# Reading an antibody interface with a DUF465 protein

The target is a DUF465 domain-containing protein from Nitrospirota.

Target sequence: MKEKHIELKEKLRRENDEYLLLEEKHDKLEREIRSLNRKHVLTPEDEVIRKNLQKEKLLAKDMMMKIFREEENRQKKGKGK

Starting antibody Fv, with each chain numbered sequentially: VH: QVQLVQSGAEVKKPGASVKVSCKGSGYTFSYIDIHWVRQAPGQRLEWIGEIDPNLDLAKYNQKFKGRVTLTVDISASTAYMELSSLRSEDTAVYYCARGLGGGILFNYFAIWGQGTLVTVSS VL: DVVMTQSPLSLPVTPGEPASISCRSSQSFGGKFLMKEFNWYLQKPGQSPQLLIYGVSNRASGVPDRFSGSGSGTDFTLKISRVEAEDVGVYYCMQSFVSPYTFGQGTKVEIK

Predicted starting complex, target first:
């Protein structure tokens, strides 16, 4: 199951431009949130920035999961390969 | 209050370079990308590029690649746009801009500098 | 580059009347989710641009509810339900899905 998930992610990175772009955006969101979380003191605007980045990260992950599930279901049904 | 304040107007001759500054205040400068956009008189807005202040990494509109350099000075909370080999067609108002609080997933410019007029005349 | 084409380019209106501005992209924004990177800006005379609508239909903070955005595929619309004198200026659509980000030609809204 984990090996099949890895293979499926690799397939999506090669074949689905939206999935690849979402993954790149998600990785950038993770880096920026990690940077904010290392600071002891955030301004009120910095806290707004962090909240918005966290929302974007969750949304990007949800979109990626939906694409992944669609492809997983397609392969299980033996269609659209 | 979040602000982007730009340097003053410049008059340049063809072949010269110009460096426009954009100082951010009211937030931690390294957390949000800075975009640069220009507008020639009576023309549409034109995206020049963006810079990630945390990574000091720029992406450029290919139209300007080779003539434009985007940099940051995080300690001064300031981004810079330098445009070289100026031509009369480069006469424009140059803006810096940022998104609301990320703008990584979706890119939109919610906060703009006041603009910097660069005039290129012989 | 993605070409954004606005119509009309000039829009004289009477205060209190509705206005509608269309924007068409030269290509469909690919994918299922990221096609929402479409925005509208207003540039009032002598001012910097200001964000009106982001993500096709979301009003930016402080933007009156007389402004609305809609669209899908390659066709997008900004509507002003009742134009006010303060709404004069040039309206630009923008796509930010594909680098370089590109703007429409602008629609100049004027009070008659």
């Amino acid at each position: 199951m984990k090996e099949k998930h890895i293979e499926l992610k690799e397939k999506l990175r090669r074949e689905n431009d939206e999935y690849l772009l979402l993954e790149e955006k998600h990785d950038k969101l993770e880096r920026e949130i990690r940077s904010l979380n290392r600071k002891h003191v955030l301004t009120p605007e910095d806290e707004v920035i962090r909240k918005n980045l966290q929302k974007e990260k969750l949304l990007a992950k949800d979109m990626m999961m939906k694409i992944f599930r669609e492809e997983e279901n397609r392969q299980k049904k033996g269609k659209g390969k | 209050q979040v602000q982007l304040v730009q340097s003053g107007a410049e008059v340049k001759k063809p072949g010269a370079s110009v460096k426009v500054s954009c100082k951010g205040s009211g937030y931690t400068f390294s957390y949000i990308d800075i975009h640069w956009v220009r507008q020639a008189p009576g023309q549409r807005l034109e995206w020049i590029g963006e810079i990630d202040p945390n990574l000091d990494l720029a992406k450029y509109n290919q139209k300007f690649k080779g003539r434009v350099t985007l940099t940051v000075d995080i300690s001064a909370s300031t981004a810079y746009m330098e445009l070289s080999s100026l031509r009369s067609e480069d006469t424009a108002v140059y803006y810096c801009a940022r998104g609301l609080g990320g703008g990584i997933l979706f890119n939109y410019f919610a906060i703009w500098g006041q603009g910097t007029l660069v005039t290129v005349s012989s | 580059d993605v070409v954004m084409t606005q119509s009309p380019l000039s829009l004289p209106v009477t205060p209190g009347e509705p206005a509608s501005i269309s924007c068409r992209s030269s290509q469909s924004f690919g994918g299922k989710f990221l096609m929402k990177e479409f925005n509208w800006y207003l540039q009032k005379p002598g001012q910097s641009p200001q964000l009106l609508i982001y993500g096709v239909s979301n009003r930016a903070s402080g933007v009156p509810d007389r402004f609305s955005g809609s669209g899908s595929g390659t066709d997008f619309t900004l509507k002003i339900s009742r134009v006010e004198a303060e709404d004069v200026g040039v309206y630009y659509c923008m796509q930010s899905f594909v680098s370089p980000y590109t703007f429409g030609q602008g629609t100049k809204v004027e009070i008659k």

Every structure here is computed, and each binding outcome is judged from those models, not measured.

## The middle of heavy CDR3

Heavy L105 rests against target E56, L59 and A60, while its backbone hydrogen-bonds to target K25 and E56. What happens with the edit L to N at heavy position 105?

Result: Predicted affinity falls, and the starting design remains the reference, the best design so far. The variant has no reliable bound pose, so its contacts cannot be read. Asparagine is close to leucine in size but polar, and probably suits the nonpolar surface of target L59 and A60 poorly.

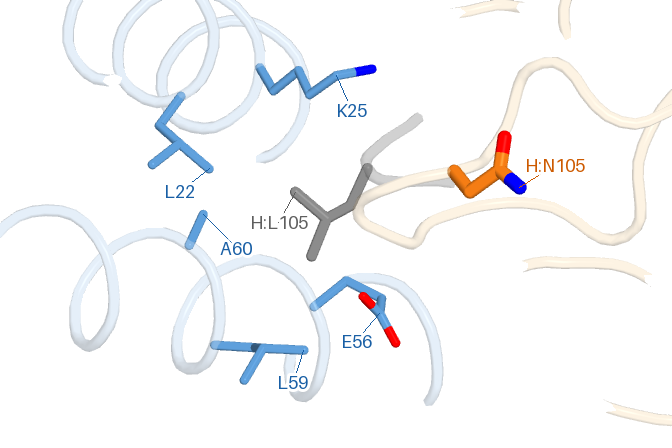
L to N at heavy position 105, with the old side chain gray, the new one orange, and target L22, K25, E56, L59 and A60 blue. Throughout, dashed lines are the polar contacts of just the one model drawn; some don't hold up in repeat predictions, and the text doesn't count them.

Next door, heavy F106 lays its ring on target L59 and M63. How does a branched aliphatic side chain fare, with F to I at heavy position 106?

Result: Predicted binding is about the same, and the reference stays. The isoleucine only grazes target E56, and heavy I104 loses its contact with target E32. The ring's packing appears to be dispensable.

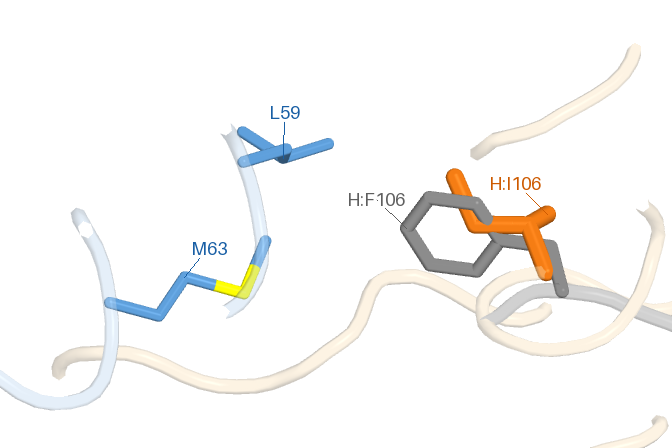
F to I at heavy position 106, beside target L59 and M63.

Leucine is also nonpolar but branches farther from the backbone. What does F to L at heavy position 106 do in place of the ring on target L59 and M63?

Result: The variant comes out level in the prediction and is not kept. Leucine likewise leaves that patch and just brushes target E56, so the branching point seems to matter little.

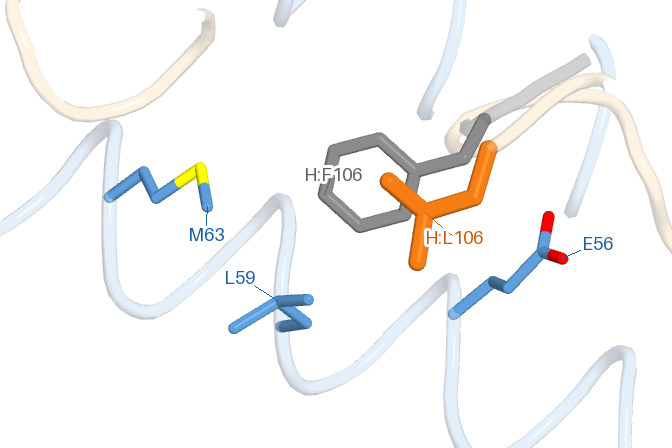
F to L at heavy position 106, with target E56, L59 and M63.

What if the ring facing target L59 and M63 gains a hydroxyl, through F to Y at heavy position 106?

Result: Predicted affinity is essentially unchanged, so phenylalanine stays. Tyrosine makes only glancing contact with target M63, and heavy V2 comes away from target E45. This position appears tolerant of different bulky side chains.

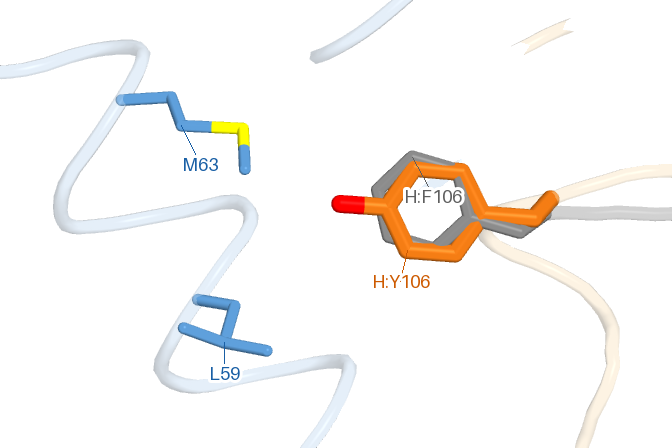
F to Y at heavy position 106, near target L59 and M63.

Heavy L105 fits an aliphatic side chain against target E56, L59 and A60. How does an aromatic one compare, with L to Y at heavy position 105?

Result: The variant comes out behind in the prediction and is set aside. No trustworthy pose emerges. One plausible reading is that the long, rigid ring does not fit the space that leucine occupies.

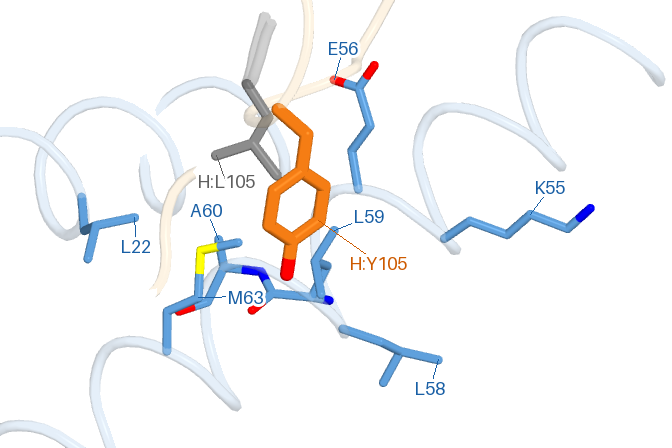
L to Y at heavy position 105, overlaid on the reference pose among target residues including E56, L59, A60 and M63.

## The CDR1 loops and heavy CDR3

In light CDR1, F33 makes only marginal contact with target E18. What follows from placing an acid there, with F to E at light position 33?

Result: Predicted binding holds steady, and the reference is unchanged. The new residue's backbone hydrogen-bonds to target E18. Light K32 trades its salt bridge with target E70 for packing against target E18, and heavy L105 gains contact with target K25. These gains and losses may cancel.

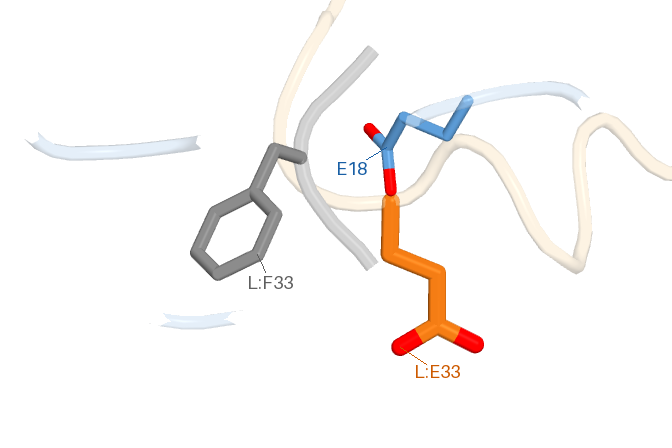
F to E at light position 33 near target E18, with the reference overlaid on the variant's pose.

Heavy G103 in CDR3 hydrogen-bonds to target E56 through its backbone. What does adding a polar side chain do, with G to Q at heavy position 103?

Result: The modelled interface is about as good as before, and glycine is retained. Glutamine scarcely reaches target E56, while heavy L105 gains contact with target K25 and heavy V2 loses target E45. There seems to be room for the side chain, but no useful partner for it.

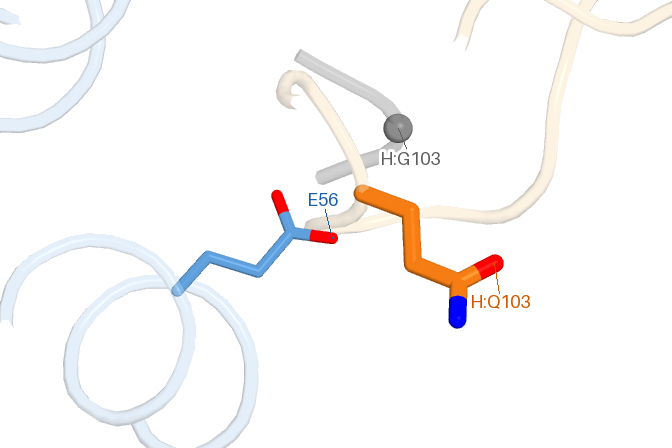
G to Q at heavy position 103, beside target E56.

Heavy Y31 in CDR1 lies against target L36, K39, D46 and I49. How does a broader ring fare, with Y to W at heavy position 31?

Result: Predicted affinity hardly moves, and tyrosine stays. Tryptophan still meets target L36, D46 and I49, giving up K39 and adding a hydrogen bond to D46. Both residues pair an aromatic face with a hydrogen-bond donor, which may make them interchangeable here.

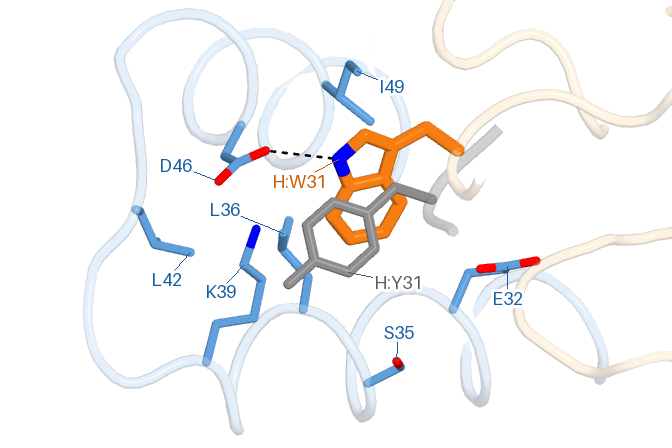
Y to W at heavy position 31, among target residues including L36, K39, D46 and I49.

And what does tryptophan do where leucine meets target E56, L59 and A60, with L to W at heavy position 105?

Result: Predicted binding is weaker, so leucine remains. The variant cannot be placed on the target with confidence. Taken with asparagine and tyrosine, this suggests that the site needs both nonpolar character and moderate size.

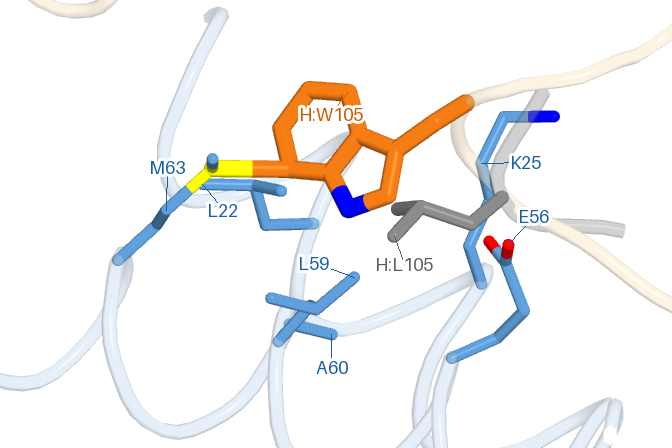
L to W at heavy position 105, with target L22, K25, E56, L59, A60 and M63.

## The flanks of heavy CDR3

Heavy G102 only skims target L53 and E56. What happens when the most flexible residue gives way to the most constrained, with G to P at heavy position 102?

Result: Predicted affinity rises, and this variant becomes the reference. Proline settles against target I49 and the pose shifts. Hydrogen bonds form from heavy T28 to target E45, heavy Y31 to target D46, and heavy N54 to target E32. Heavy T28 gives up its bond to target D46, and heavy V2 and I32 lose their packing. Proline may hold the loop in a shape that seats the neighbouring loops better.

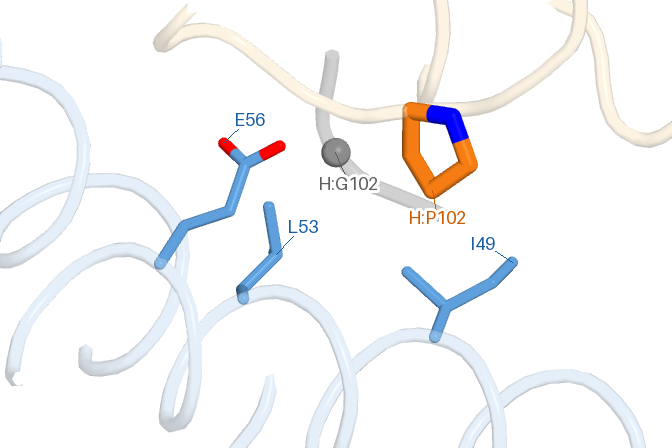
G to P at heavy position 102, with target I49, L53 and E56.

In this new reference, heavy N107 is just within reach of target K25. How does a shorter polar side chain compare, with N to S at heavy position 107?

Result: The modelled interface improves, and serine is carried forward with the proline. It hydrogen-bonds to target K25, although light K32 loses a backbone bond to target E18 and light L34 leaves target L21 and L22. The compact hydroxyl probably meets the lysine at a better distance or angle than the amide does.

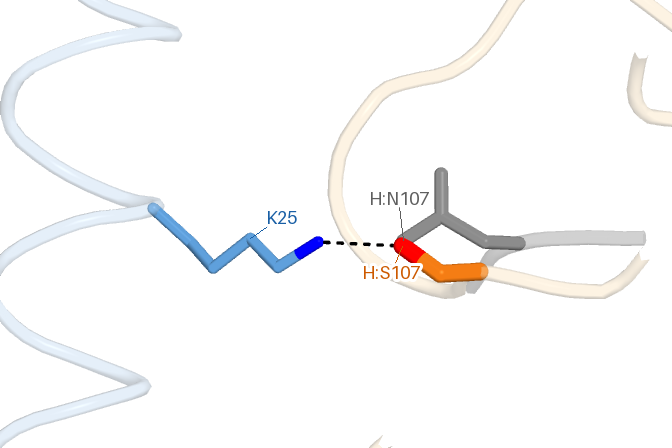
N to S at heavy position 107, next to target K25.

## The light chain around target L21

Light S96 in CDR3 has only a faint contact with target L21. What comes of a much larger side chain, with S to Y at light position 96?

Result: Predicted affinity falls sharply, and the edit is dropped. With no dependable pose, there are no contacts to explain the loss. The ring may crowd the neighbouring loops, since light CDR3 generally lies close to the heavy chain.

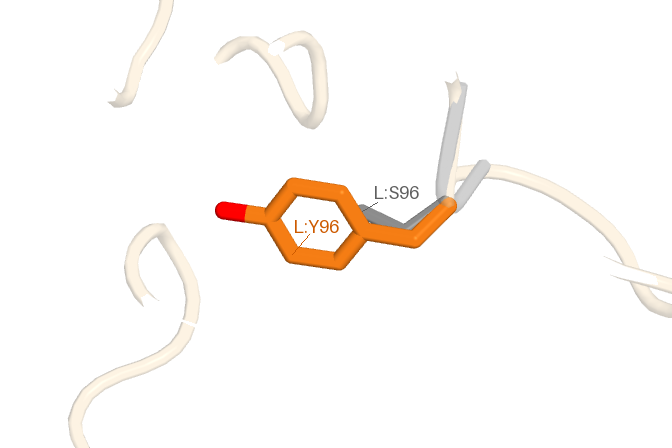
S to Y at light position 96, overlaid on the reference pose, with no target residue near enough to draw.

Light E37 in CDR1 forms a salt bridge with target K25 in the starting design, but has no consistent target contact in the current reference. What does removing its charge do, with E to Q at light position 37?

Result: The variant comes out ahead in the prediction and becomes the reference. The pose shifts, bringing glutamine against target L21, light F33 against target L21 and L22, and light L34 against target D17. A neutral amide is probably easier than an unpaired acid to place beside these leucines and the acidic target D17 and E18.

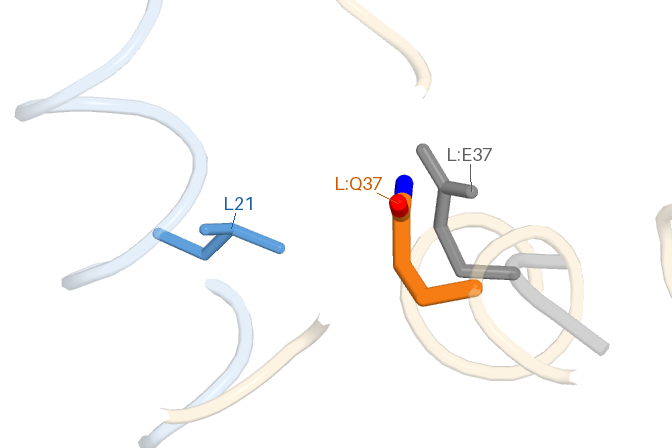
E to Q at light position 37, beside target L21.

## Heavy CDR2

Heavy D52 touches target K28 and forms a salt bridge with it, but also sits near the like charge of target E32. What is the balance for D to Y at heavy position 52?

Result: The modelled interface deteriorates, so aspartate stays. Tyrosine still leans on target K28 but cannot form the salt bridge. Heavy K59 also loses its bridge to target E24, and heavy I104 leaves target E32 and L53, while heavy Y31 gains target L36. The charge pairing appears to be worth more than relief from the nearby repulsion.

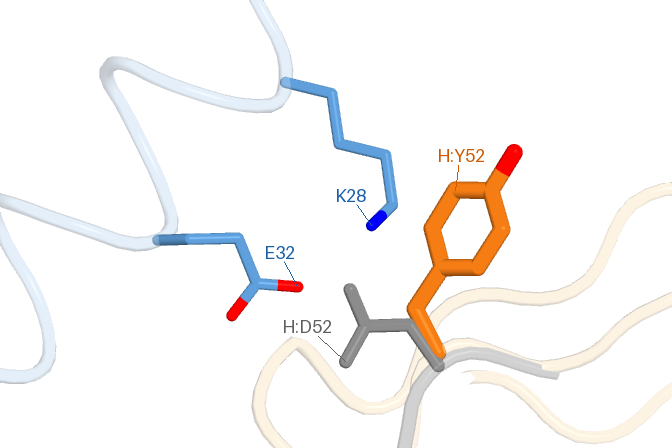
D to Y at heavy position 52, with target K28 and E32.

## Light CDR1 and heavy CDR3

Light F33 now nestles among target E18, L21, L22 and M63, with a backbone hydrogen bond to E18. How does a small polar residue fare, with F to S at light position 33?

Result: Predicted binding is much weaker, and the reference stands. No convincing pose is found. Glutamate is tolerated here in the starting design, where the ring is hardly engaged. In the current pose the ring covers a nonpolar patch, which likely explains why removing it now costs so much.

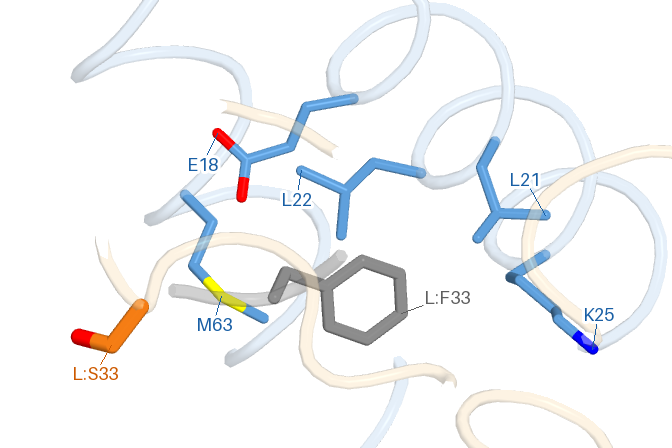
F to S at light position 33, overlaid on the reference pose with target E18, L21, L22, K25 and M63.

Heavy P102 sits against target I49. What happens with a small nonpolar residue that lacks the ring, through P to A at heavy position 102?

Result: The variant comes out far behind in the prediction, and proline is kept. Alanine still touches target I49, but heavy S107 loses its bond to target K25, and light F33 leaves target L21 and L22. New contacts link heavy L105 to target K25, light K32 to target E70, and light F33 to target K66. Since glycine and alanine both trail proline, its value probably lies in restraining the backbone more than in touching target I49.

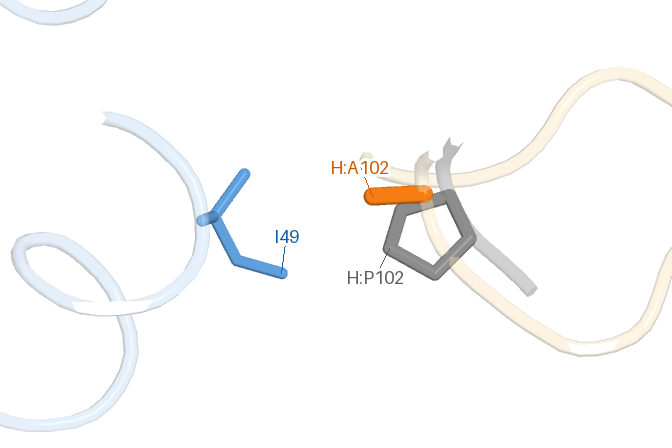
P to A at heavy position 102, next to target I49.

Light F33 presents a flat ring to target E18, L21, L22 and M63. How does a branched nonpolar side chain compare, with F to I at light position 33?

Result: Predicted affinity falls, and phenylalanine remains. Isoleucine keeps the backbone bond and the packing with target E18, L22 and M63, but misses L21. Heavy I104 also loses target E32 and L53, and light F97 loses target D17. The setback is smaller than with serine, suggesting that nonpolar character does part of the job and the ring's reach adds to it.

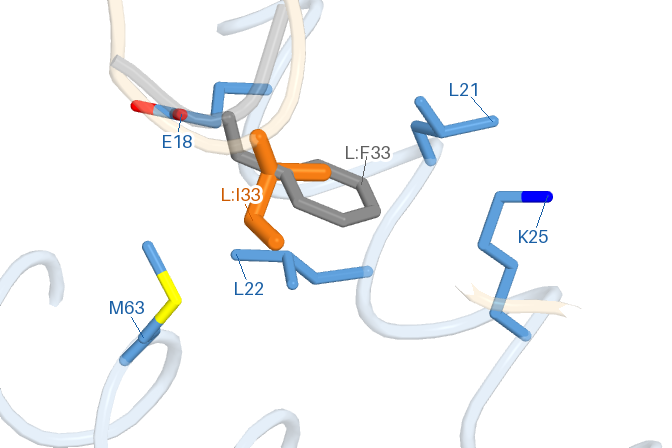
F to I at light position 33, with target E18, L21, L22, K25 and M63.

## The whole interface

The best design overall carries G to P at heavy position 102, N to S at heavy position 107, and E to Q at light position 37. It comes out far ahead of the start in the prediction, and its interface is modelled with moderate confidence.

Final design: VH: QVQLVQSGAEVKKPGASVKVSCKGSGYTFSYIDIHWVRQAPGQRLEWIGEIDPNLDLAKYNQKFKGRVTLTVDISASTAYMELSSLRSEDTAVYYCARGLGPGILFSYFAIWGQGTLVTVSS VL: DVVMTQSPLSLPVTPGEPASISCRSSQSFGGKFLMKQFNWYLQKPGQSPQLLIYGVSNRASGVPDRFSGSGSGTDFTLKISRVEAEDVGVYYCMQSFVSPYTFGQGTKVEIK

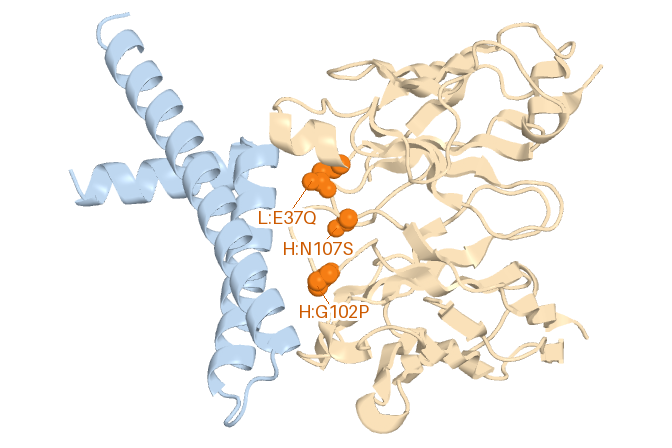
The final complex, with the target pale blue, the binder pale orange, and side chains that differ from the start as orange spheres.

Against this largely helical site, the predictions favor a heavy CDR3 with proline at 102, a medium-sized aliphatic leucine at 105 facing target L59, and a small hydrogen-bonding serine at 107 facing target K25. Heavy I104 lies along target K28, L29, E32 and L53, though no variant tests it. In heavy CDR2, they favor an acid at 52, which joins heavy D33 in pairing with target K28.

On the light chain, they favor neutral glutamine at 37, a small residue at 96, and phenylalanine at 33 once the pose brings it onto target L21, L22 and M63. Heavy positions 31, 103 and 106 accept the edits tried, at least in the starting design.

The edits to avoid, by these predictions, are a polar or large aromatic residue at heavy 105, a more flexible residue at heavy 102, tyrosine at heavy 52 or light 96, and a smaller side chain at light 33 when its ring is engaged.